# Fitting an antibody to the strands of a velvet domain

A surface built from β-strands and loops poses a mixed chemical problem: a binder must cover nonpolar side chains without leaving nearby polar groups short of partners. This site, on a velvet domain-containing protein from Penicillium, set valines and a methionine among asparagines, threonines and arginines.

Target sequence: MAAREFNLTFEAAPPANVRPGVPFAIPMVIAVRPIGTPASSGHHLVVNASLRDENCTAAAVELGGSLTASVISGRATFSSLMIPRPGRYRIRVMLSAATNNGVVTKEYVDSEVINVNAAA

Starting antibody Fv: VH: QVQLVQSGAEVKKPGSSVKVSCKASGYTFDLGVYSWVRQAPGQGLEYLGIIVELFNIPNYNEKFKGRVTITADKSTSTAYMELSSLRSEDTAVYYCAREDVFEDELGVTTMVWGQGTMVTVSS VL: DVVMTQSPLSLPVTLGQPASISCRSSQSLLDSDGDTRLYWFQQRPGQSPRRLIYKASNRDSGVPDRFSGSGSGTDFTLKISRVEAEDVGVYYCMQTIQADRTFGQGTKLEIK

Backbone model:
């Protein structure tokens, strides 16, 4: 069983409520903290964001914005994220390490539920 | 659908260089790995090197180190392989492949290959 | 370098029968993350290669379920449960445990 090398947490979480198609008011920020001295600590770290249904059983259709960000000084920032369709979702942030041998997926974290409602 | 389209066939003199392009389209994530592989007539597959697209991090097969250069241009979604100081034994079909290392919505990764580029080195 | 050795190098098979191709590596392909770094490829006559299997046992998108990969450590097997005419071609294993990736010699599958 492979040991986890990093802890991922939301330093700035997605909004609990947002309108369809409206970019998040505050950028989403992920803190990436090493556990001990991970083998990947000297590599380029990158995260990607994807949309999941509220139970994380399936990928949802669309997440807009810049879906890939570099980890700089233990943090990654996603600007201009938006969800075009009403519904209840979670955002999955997946951490990967880039090496001279390719890209290796490490860990992920899922947000709390995001309620996407049209304005009345 | 991910597609890779390579540049056309080339006929080269010994001692010259060739640069093969590999243009990608249709992928979902901006993080992929391009691989370059060649196949001499009637022979098996031979690895040349890879490049991690996002960070422009190449690695080369030691046999070709010093003669091969692999680059990627994210703005045009194009990877390149240049082989210098060509010899007749470099006559081969050169393939690019792109691996999308993030899993899709079904939990599956894909790898797509270009059509190949014939490079003929003759005096 | 990691040496990859395939057997057999030539594999004549009766249509509809199973086929099995072995690949052995000179060192373990088990990575620190628990994944096994082995690919299987198919190259049909006159075509580009196609990846069939990654991580020793995972089928690539669109690969029929009659193809399966198995094995661990240094010994790996590609199986075709029922060979079809379209399966004719050369099959290669490749290690990705090191950046200087290497292929096996290839196994030519033919219908006898």

Every structure and outcome here was computed, and none was measured. Binder residues are marked HC (heavy chain) or LC (light chain) and numbered sequentially along each chain. Each variant was compared with the parent, the best design up to that point.

## LC serine 32 to leucine

Leucine at this CDR-L1 position ranked level with the parent and was not kept. The serine had only grazed target Ala2, and the larger leucine found no steady partner. New contacts from HC Asp30 to target Thr68 and from HC Leu31 to target Val46 brought no net advantage.

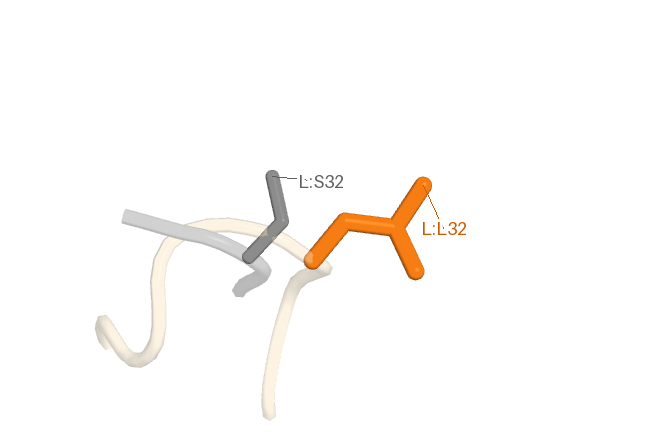
LC serine 32 to leucine, with the old side chain gray and the new one orange; target residues, blue in the close-ups, are too distant to appear here. Each close-up shows one of several predicted models, with close polar atoms joined by dashes; the text follows the consensus of the predictions, so the two can differ.

## HC asparagine 59 to tyrosine and LC arginine 101 to phenylalanine

With these two aromatic swaps, the variant ranked lower and was dropped. HC Asn59 had rested against target Asn100, while LC Arg101 had hydrogen-bonded to target Asn101, including its backbone. The variant could not be placed reliably on the target. Phenylalanine cannot supply arginine's hydrogen bonds, a plausible cause, but either swap could have contributed.

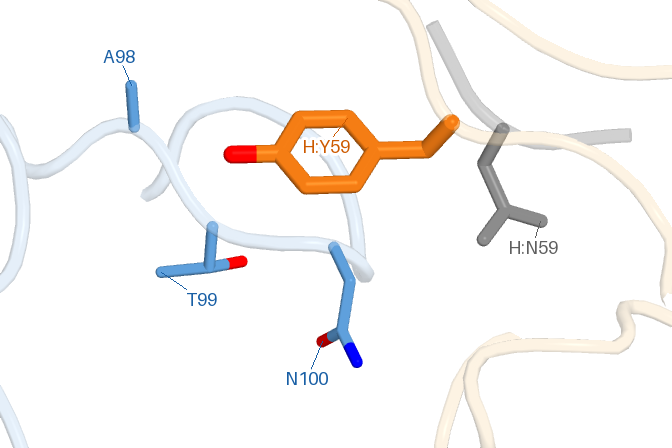
HC asparagine 59 to tyrosine, beside target Ala98, Thr99 and Asn100.

## HC phenylalanine 102 to proline

Proline at this CDR-H3 position outperformed the parent in silico and was carried forward. The phenylalanine had packed against target Asn48 and Ser96, whereas proline only brushed Asn48 and Thr105. Meanwhile, HC Phe29 gained contact with target Asn48 and Leu67, and HC Leu31 with target Val46. The smaller, more rigid residue may have shaped the loop and let CDR-H1 approach.

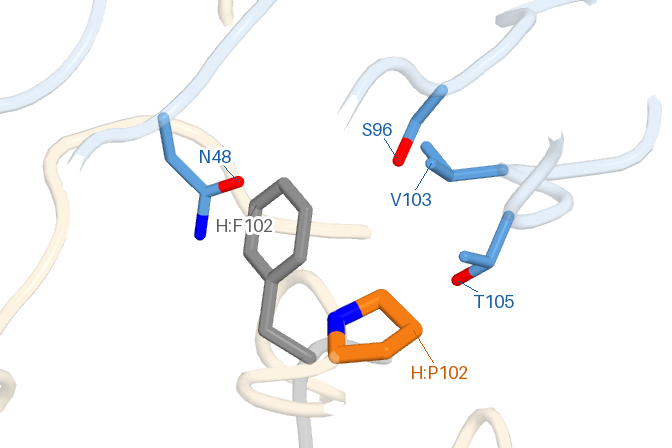
HC phenylalanine 102 to proline, with target Asn48, Ser96, Val103 and Thr105.

## LC arginine 37 to aspartate and LC arginine 101 to serine

Replacing both arginines gave a variant that ranked far lower, so the parent stayed. LC Arg37 had lightly touched target Val104, and LC Arg101 had bonded to target Asn101. No trustworthy pose emerged afterward. Serine was probably too short to preserve those bonds, although its effect could not be separated from the charge reversal at LC 37.

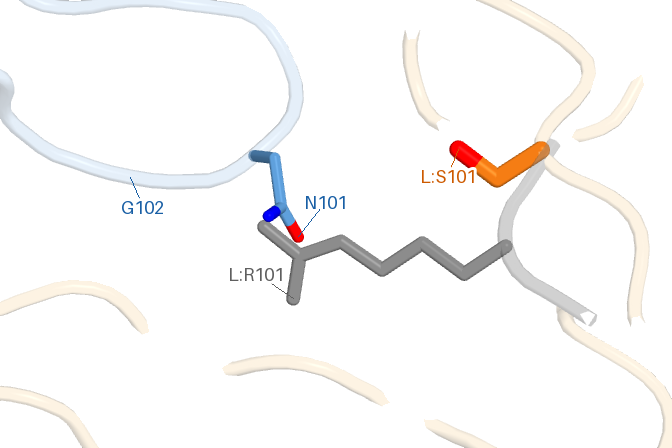
LC arginine 101 to serine, near target Asn101 and Gly102.

## LC threonine 96 to glutamine

Glutamine here left the ranking essentially unchanged and was not adopted. Both residues hydrogen-bonded to target Asn101 through the CDR-L3 backbone, which likely explained the tolerance for a different side chain. HC Ile57 gained packing against target His44, while LC Ala99 lost its packing against target Asn101.

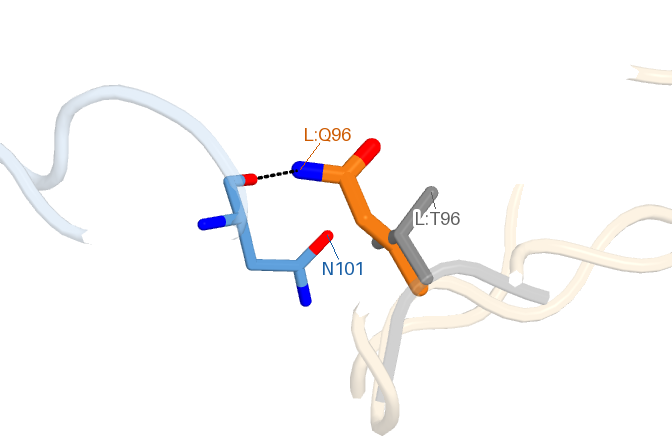
LC threonine 96 to glutamine, next to target Asn101.

## HC aspartate 104 to glycine and HC leucine 106 to proline

This pair of CDR-H3 swaps ranked higher, and the variant became the parent. The aspartate had skimmed target Arg52 and Met94, and the leucine had lacked a steady partner. Now the HC Gly104 backbone bonded to target Arg92, and HC Pro106 lay against target Met94 and Tyr108.

Target Thr105 also gained packing from HC Val101 and a backbone hydrogen bond from HC Gly107, although HC Asn59 lost target Asn100 and HC Glu105 lost target Tyr108. Glycine may have allowed a closer approach while proline covered a nonpolar patch, but neither swap was tested alone.

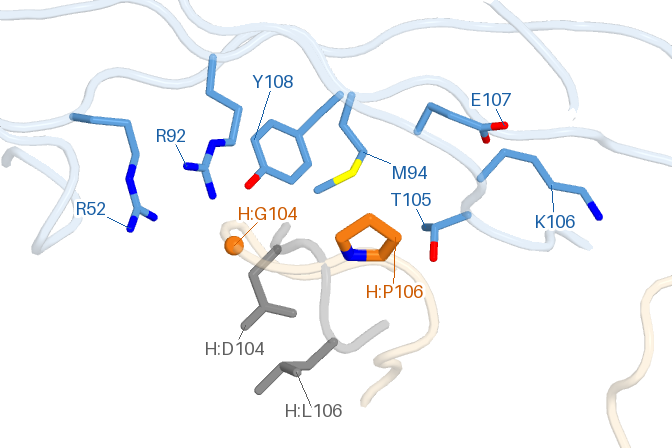
HC aspartate 104 to glycine and leucine 106 to proline, among target residues including Arg52, Arg92, Met94, Thr105 and Tyr108.

## HC valine 108 to leucine

The leucine variant underperformed by a wide margin in silico and was discarded. Valine's faint contact with target Thr105 disappeared, as did those from HC Val101 and HC Gly107 to the same residue. HC Pro106 also left target Met94, though HC Asn59 regained target Asn100. A longer side chain without valine's β-branch may have displaced the loop.

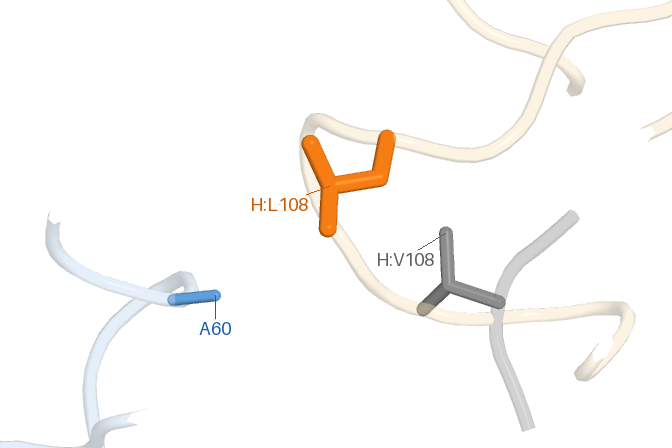
HC valine 108 to leucine, with the old binder laid onto the new pose and target Ala60 drawn.

## HC glutamate 103 to proline

With proline at HC 103, the variant ranked higher and took over as parent. Glutamate had leaned on target Ser50, whereas proline met target Asn48. HC Asp30 gained a hydrogen bond and packing with target Thr68, and HC Leu31 reached target Val103. Contacts from HC Phe29 to target Asn48 and from HC Val101 to target Thr105 were lost. Adjacent prolines restrict a backbone strongly, and may have held CDR-H3 in a shape suited to the strands.

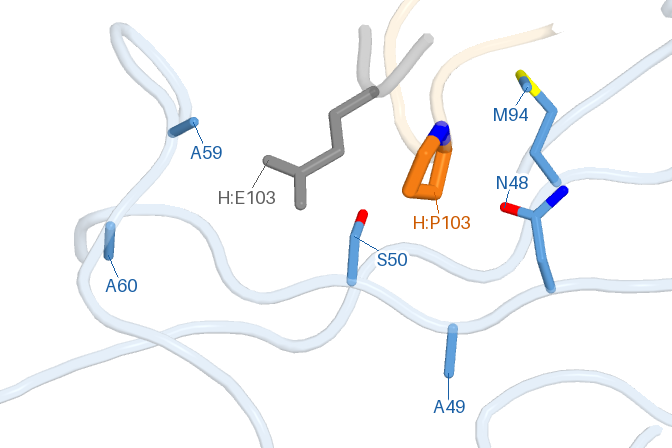
HC glutamate 103 to proline, with target residues including Asn48, Ala49, Ser50 and Met94.

## HC phenylalanine 29 to tyrosine and HC valine 101 to isoleucine

These conservative swaps ranked about even with the parent, which was retained. HC Phe29 had no stable target contact in this parent, and neither did tyrosine. Isoleucine packed against target Val103 as valine had, and HC Val52 joined it there. The added hydroxyl and carbon apparently offered little together.

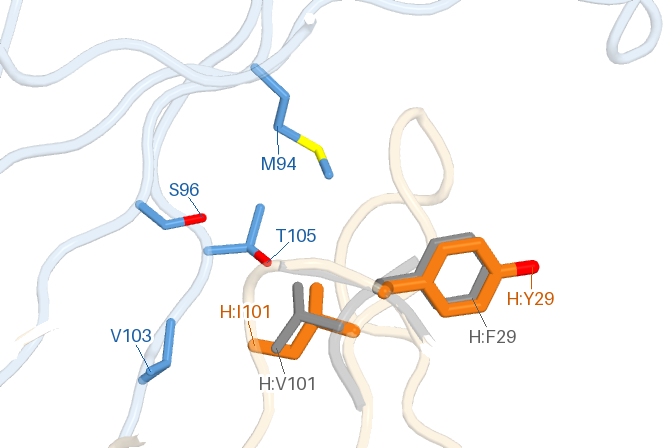
HC valine 101 to isoleucine and phenylalanine 29 to tyrosine, with target Met94, Ser96, Val103 and Thr105.

## HC proline 103 to leucine

Leucine ranked lower than proline and was rejected. It gave up the packing against target Asn48 and found no replacement. HC Val101 also lost target Val103, and LC Arg37 lost target Val104. Losses across both chains suggested that proline's ring had helped position more than its own residue.

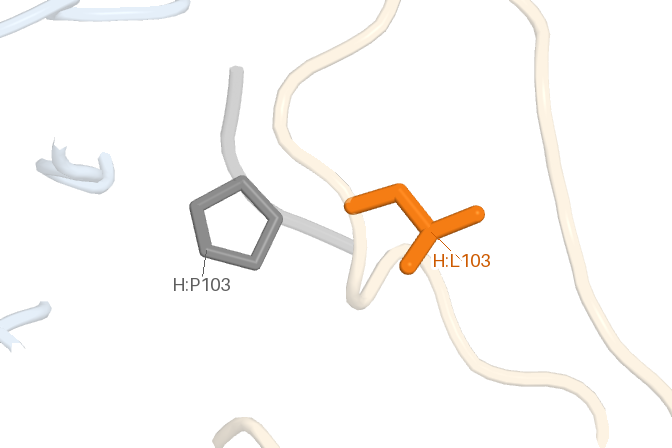
HC proline 103 to leucine, with the old binder superimposed on the new pose and no target residue near enough to draw.

## HC glycine 104 to leucine

Swapping this glycine for leucine ranked far lower, and glycine stayed. In the parent, its backbone had bonded to both target Arg52 and Arg92, but leucine kept only Arg52. Other losses included HC Pro103 against target Asn48 and the bond from HC Gly107 to target Thr105. New packing elsewhere, including HC Pro102 on target Asn48, did not compensate. The loop probably needed glycine's small size or unusual backbone freedom.

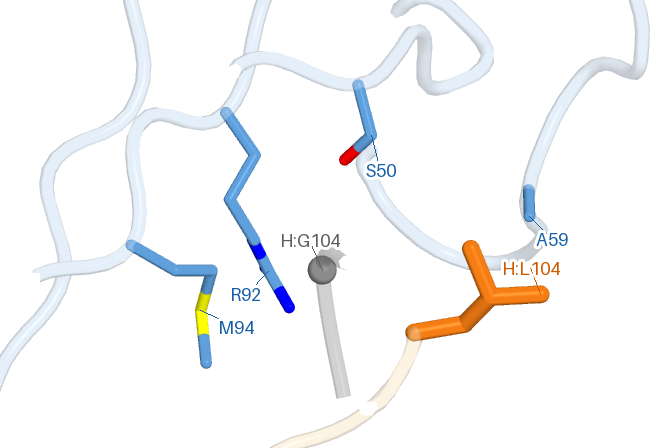
HC glycine 104 to leucine, amid target Ser50, Ala59, Arg92 and Met94.

## HC proline 103 to serine

In silico, the serine variant underperformed, leaving the parent in place. Serine still touched target Asn48, so that contact alone seemed insufficient to explain proline's advantage. HC Asp30 lost its hold on target Thr68, while HC Val33 and HC Leu54 gained target Val103 and Val46, respectively. Glutamate, leucine and serine had all ranked below proline, consistent with a benefit from backbone restraint.

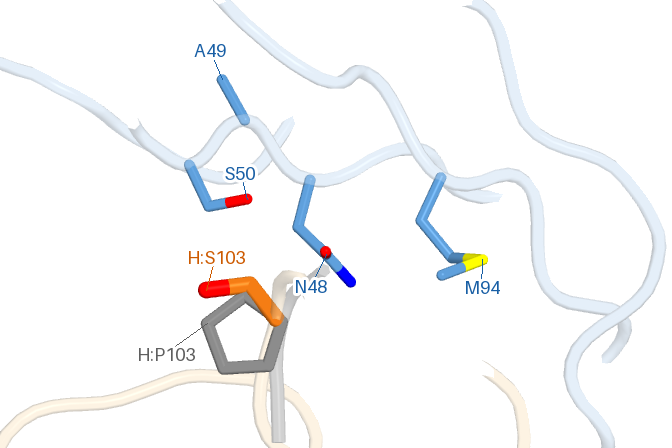
HC proline 103 to serine, beside target Asn48, Ala49, Ser50 and Met94.

## HC aspartate 30 to arginine and HC glutamate 105 to arginine

The double charge reversal ranked lower and was set aside. HC Arg30 lost the aspartate's hydrogen bond and packing with target Thr68. HC Glu105 had formed a salt bridge with target Arg52, whereas arginine merely grazed Arg52 and Met94. A positive charge probably suited that neighborhood poorly, but the loss at Thr68 could also have mattered.

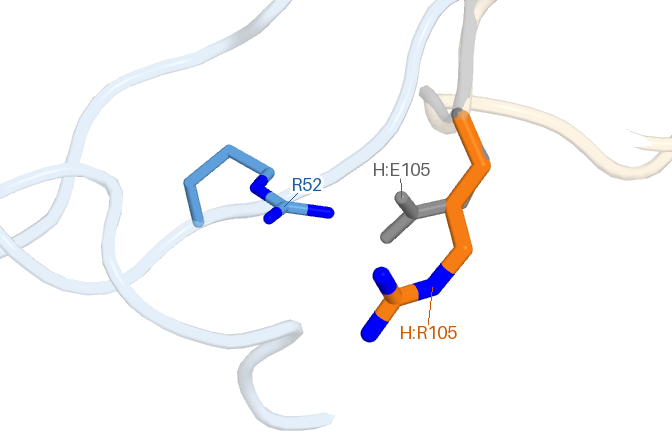
HC glutamate 105 to arginine, near target Arg52.

## HC aspartate 30 to proline and HC glycine 107 to aspartate

Together, these swaps underperformed the parent in silico and were not kept. HC Pro30 preserved packing against target Thr68 but lost the hydrogen bond. HC Asp107 made no lasting contact, forfeiting glycine's backbone bond to target Thr105. Packing against target Asn100 and Val104 also diminished. Either missing hydrogen bond might have contributed.

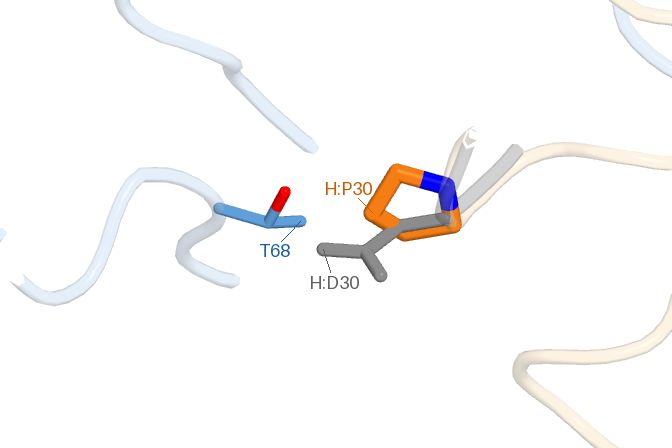
HC aspartate 30 to proline, next to target Thr68.

## LC glycine 34 to alanine

Alanine in CDR-L1 roughly tied with the parent and was passed over. It turned a glancing contact with target Ala2 into packing. However, LC Asp33 came near the similarly charged target Glu5, and LC Arg37 lost target Val104, which may have offset the gain.

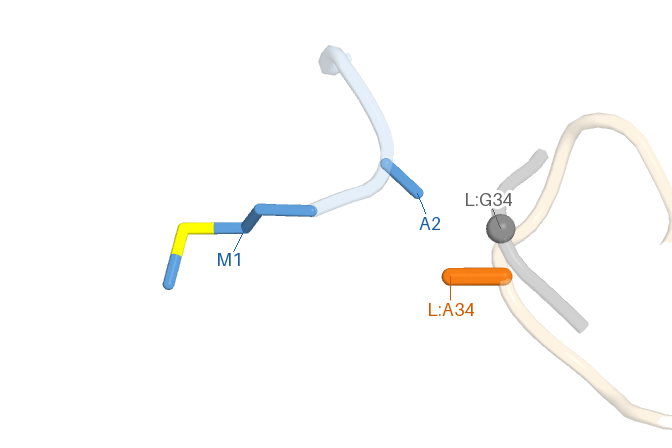
LC glycine 34 to alanine, with target Met1 and Ala2.

## HC phenylalanine 55 to serine

Serine at this CDR-H2 position ranked lower, so phenylalanine remained. The ring had covered target His44, Val46 and Ala98, while serine held no steady contact. HC Ile57 also lost target His44 and Asn100, and HC Asn59 lost target Asn100. HC Leu54 picked up target Val46, but apparently could not replace a broad aromatic face on this largely nonpolar patch.

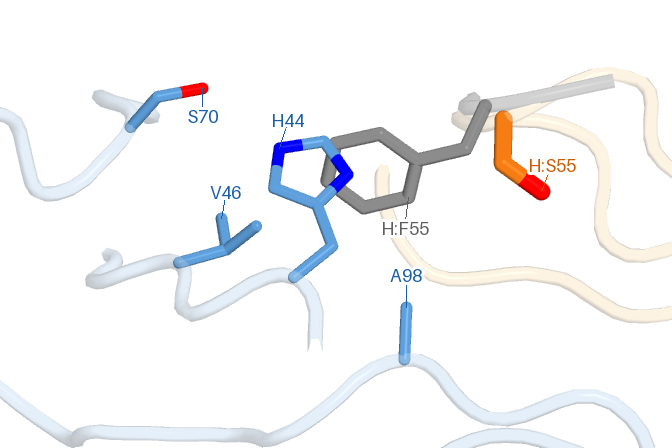
HC phenylalanine 55 to serine, with target His44, Val46, Ser70 and Ala98.

## The final design and what the target favored

The best design combined HC phenylalanine 102 to proline, glutamate 103 to proline, aspartate 104 to glycine and leucine 106 to proline. It ranked far higher than the start, and its interface was predicted with confidence.

Final sequence: VH: QVQLVQSGAEVKKPGSSVKVSCKASGYTFDLGVYSWVRQAPGQGLEYLGIIVELFNIPNYNEKFKGRVTITADKSTSTAYMELSSLRSEDTAVYYCAREDVPPGEPGVTTMVWGQGTMVTVSS VL: DVVMTQSPLSLPVTLGQPASISCRSSQSLLDSDGDTRLYWFQQRPGQSPRRLIYKASNRDSGVPDRFSGSGSGTDFTLKISRVEAEDVGVYYCMQTIQADRTFGQGTKLEIK

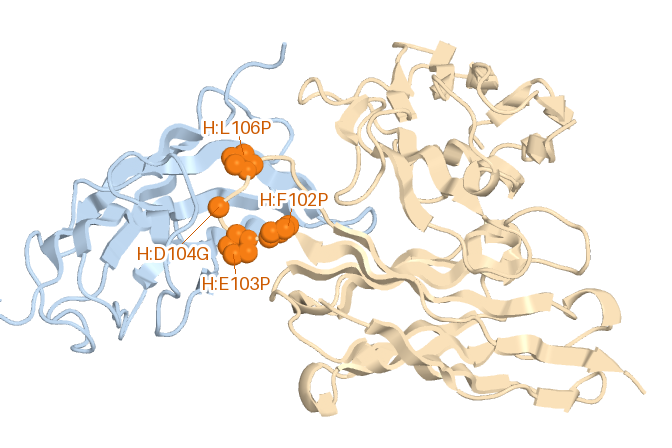
The final complex, with the target pale blue, the binder pale orange and side chains that differ from the start as orange spheres.

The predictions favored a CDR-H3 shaped by proline and glycine. Proline was preferred at HC 102 and 103, the latter meeting target Asn48, while HC Pro106 covered target Met94 and Tyr108. Glycines at HC 104 and 107 offered backbone hydrogen bonds, the first to target Arg52 and Arg92 and the second to target Thr105. Acidic HC Glu105 paired with target Arg52.

Around that loop, the favored models placed an aromatic ring at HC 55 over target His44, Val46 and Ala98, a hydrogen-bonding aspartate at HC 30 by target Thr68, and a branched nonpolar residue at HC 101 against target Val103. Target Asn101 was held by hydrogen bonds from LC Arg101 and the LC Thr96 backbone, with packing from HC Ile50 and LC Ala99.

The swaps at LC 32, 34 and 96 made little difference. The predictions disfavored leucine at HC 104 or 108, loss of proline at HC 103 and a small polar residue at HC 55. Paired swaps also argued, less directly, against replacing LC Arg101 or HC Gly107, or reversing the charges at HC 30 and 105.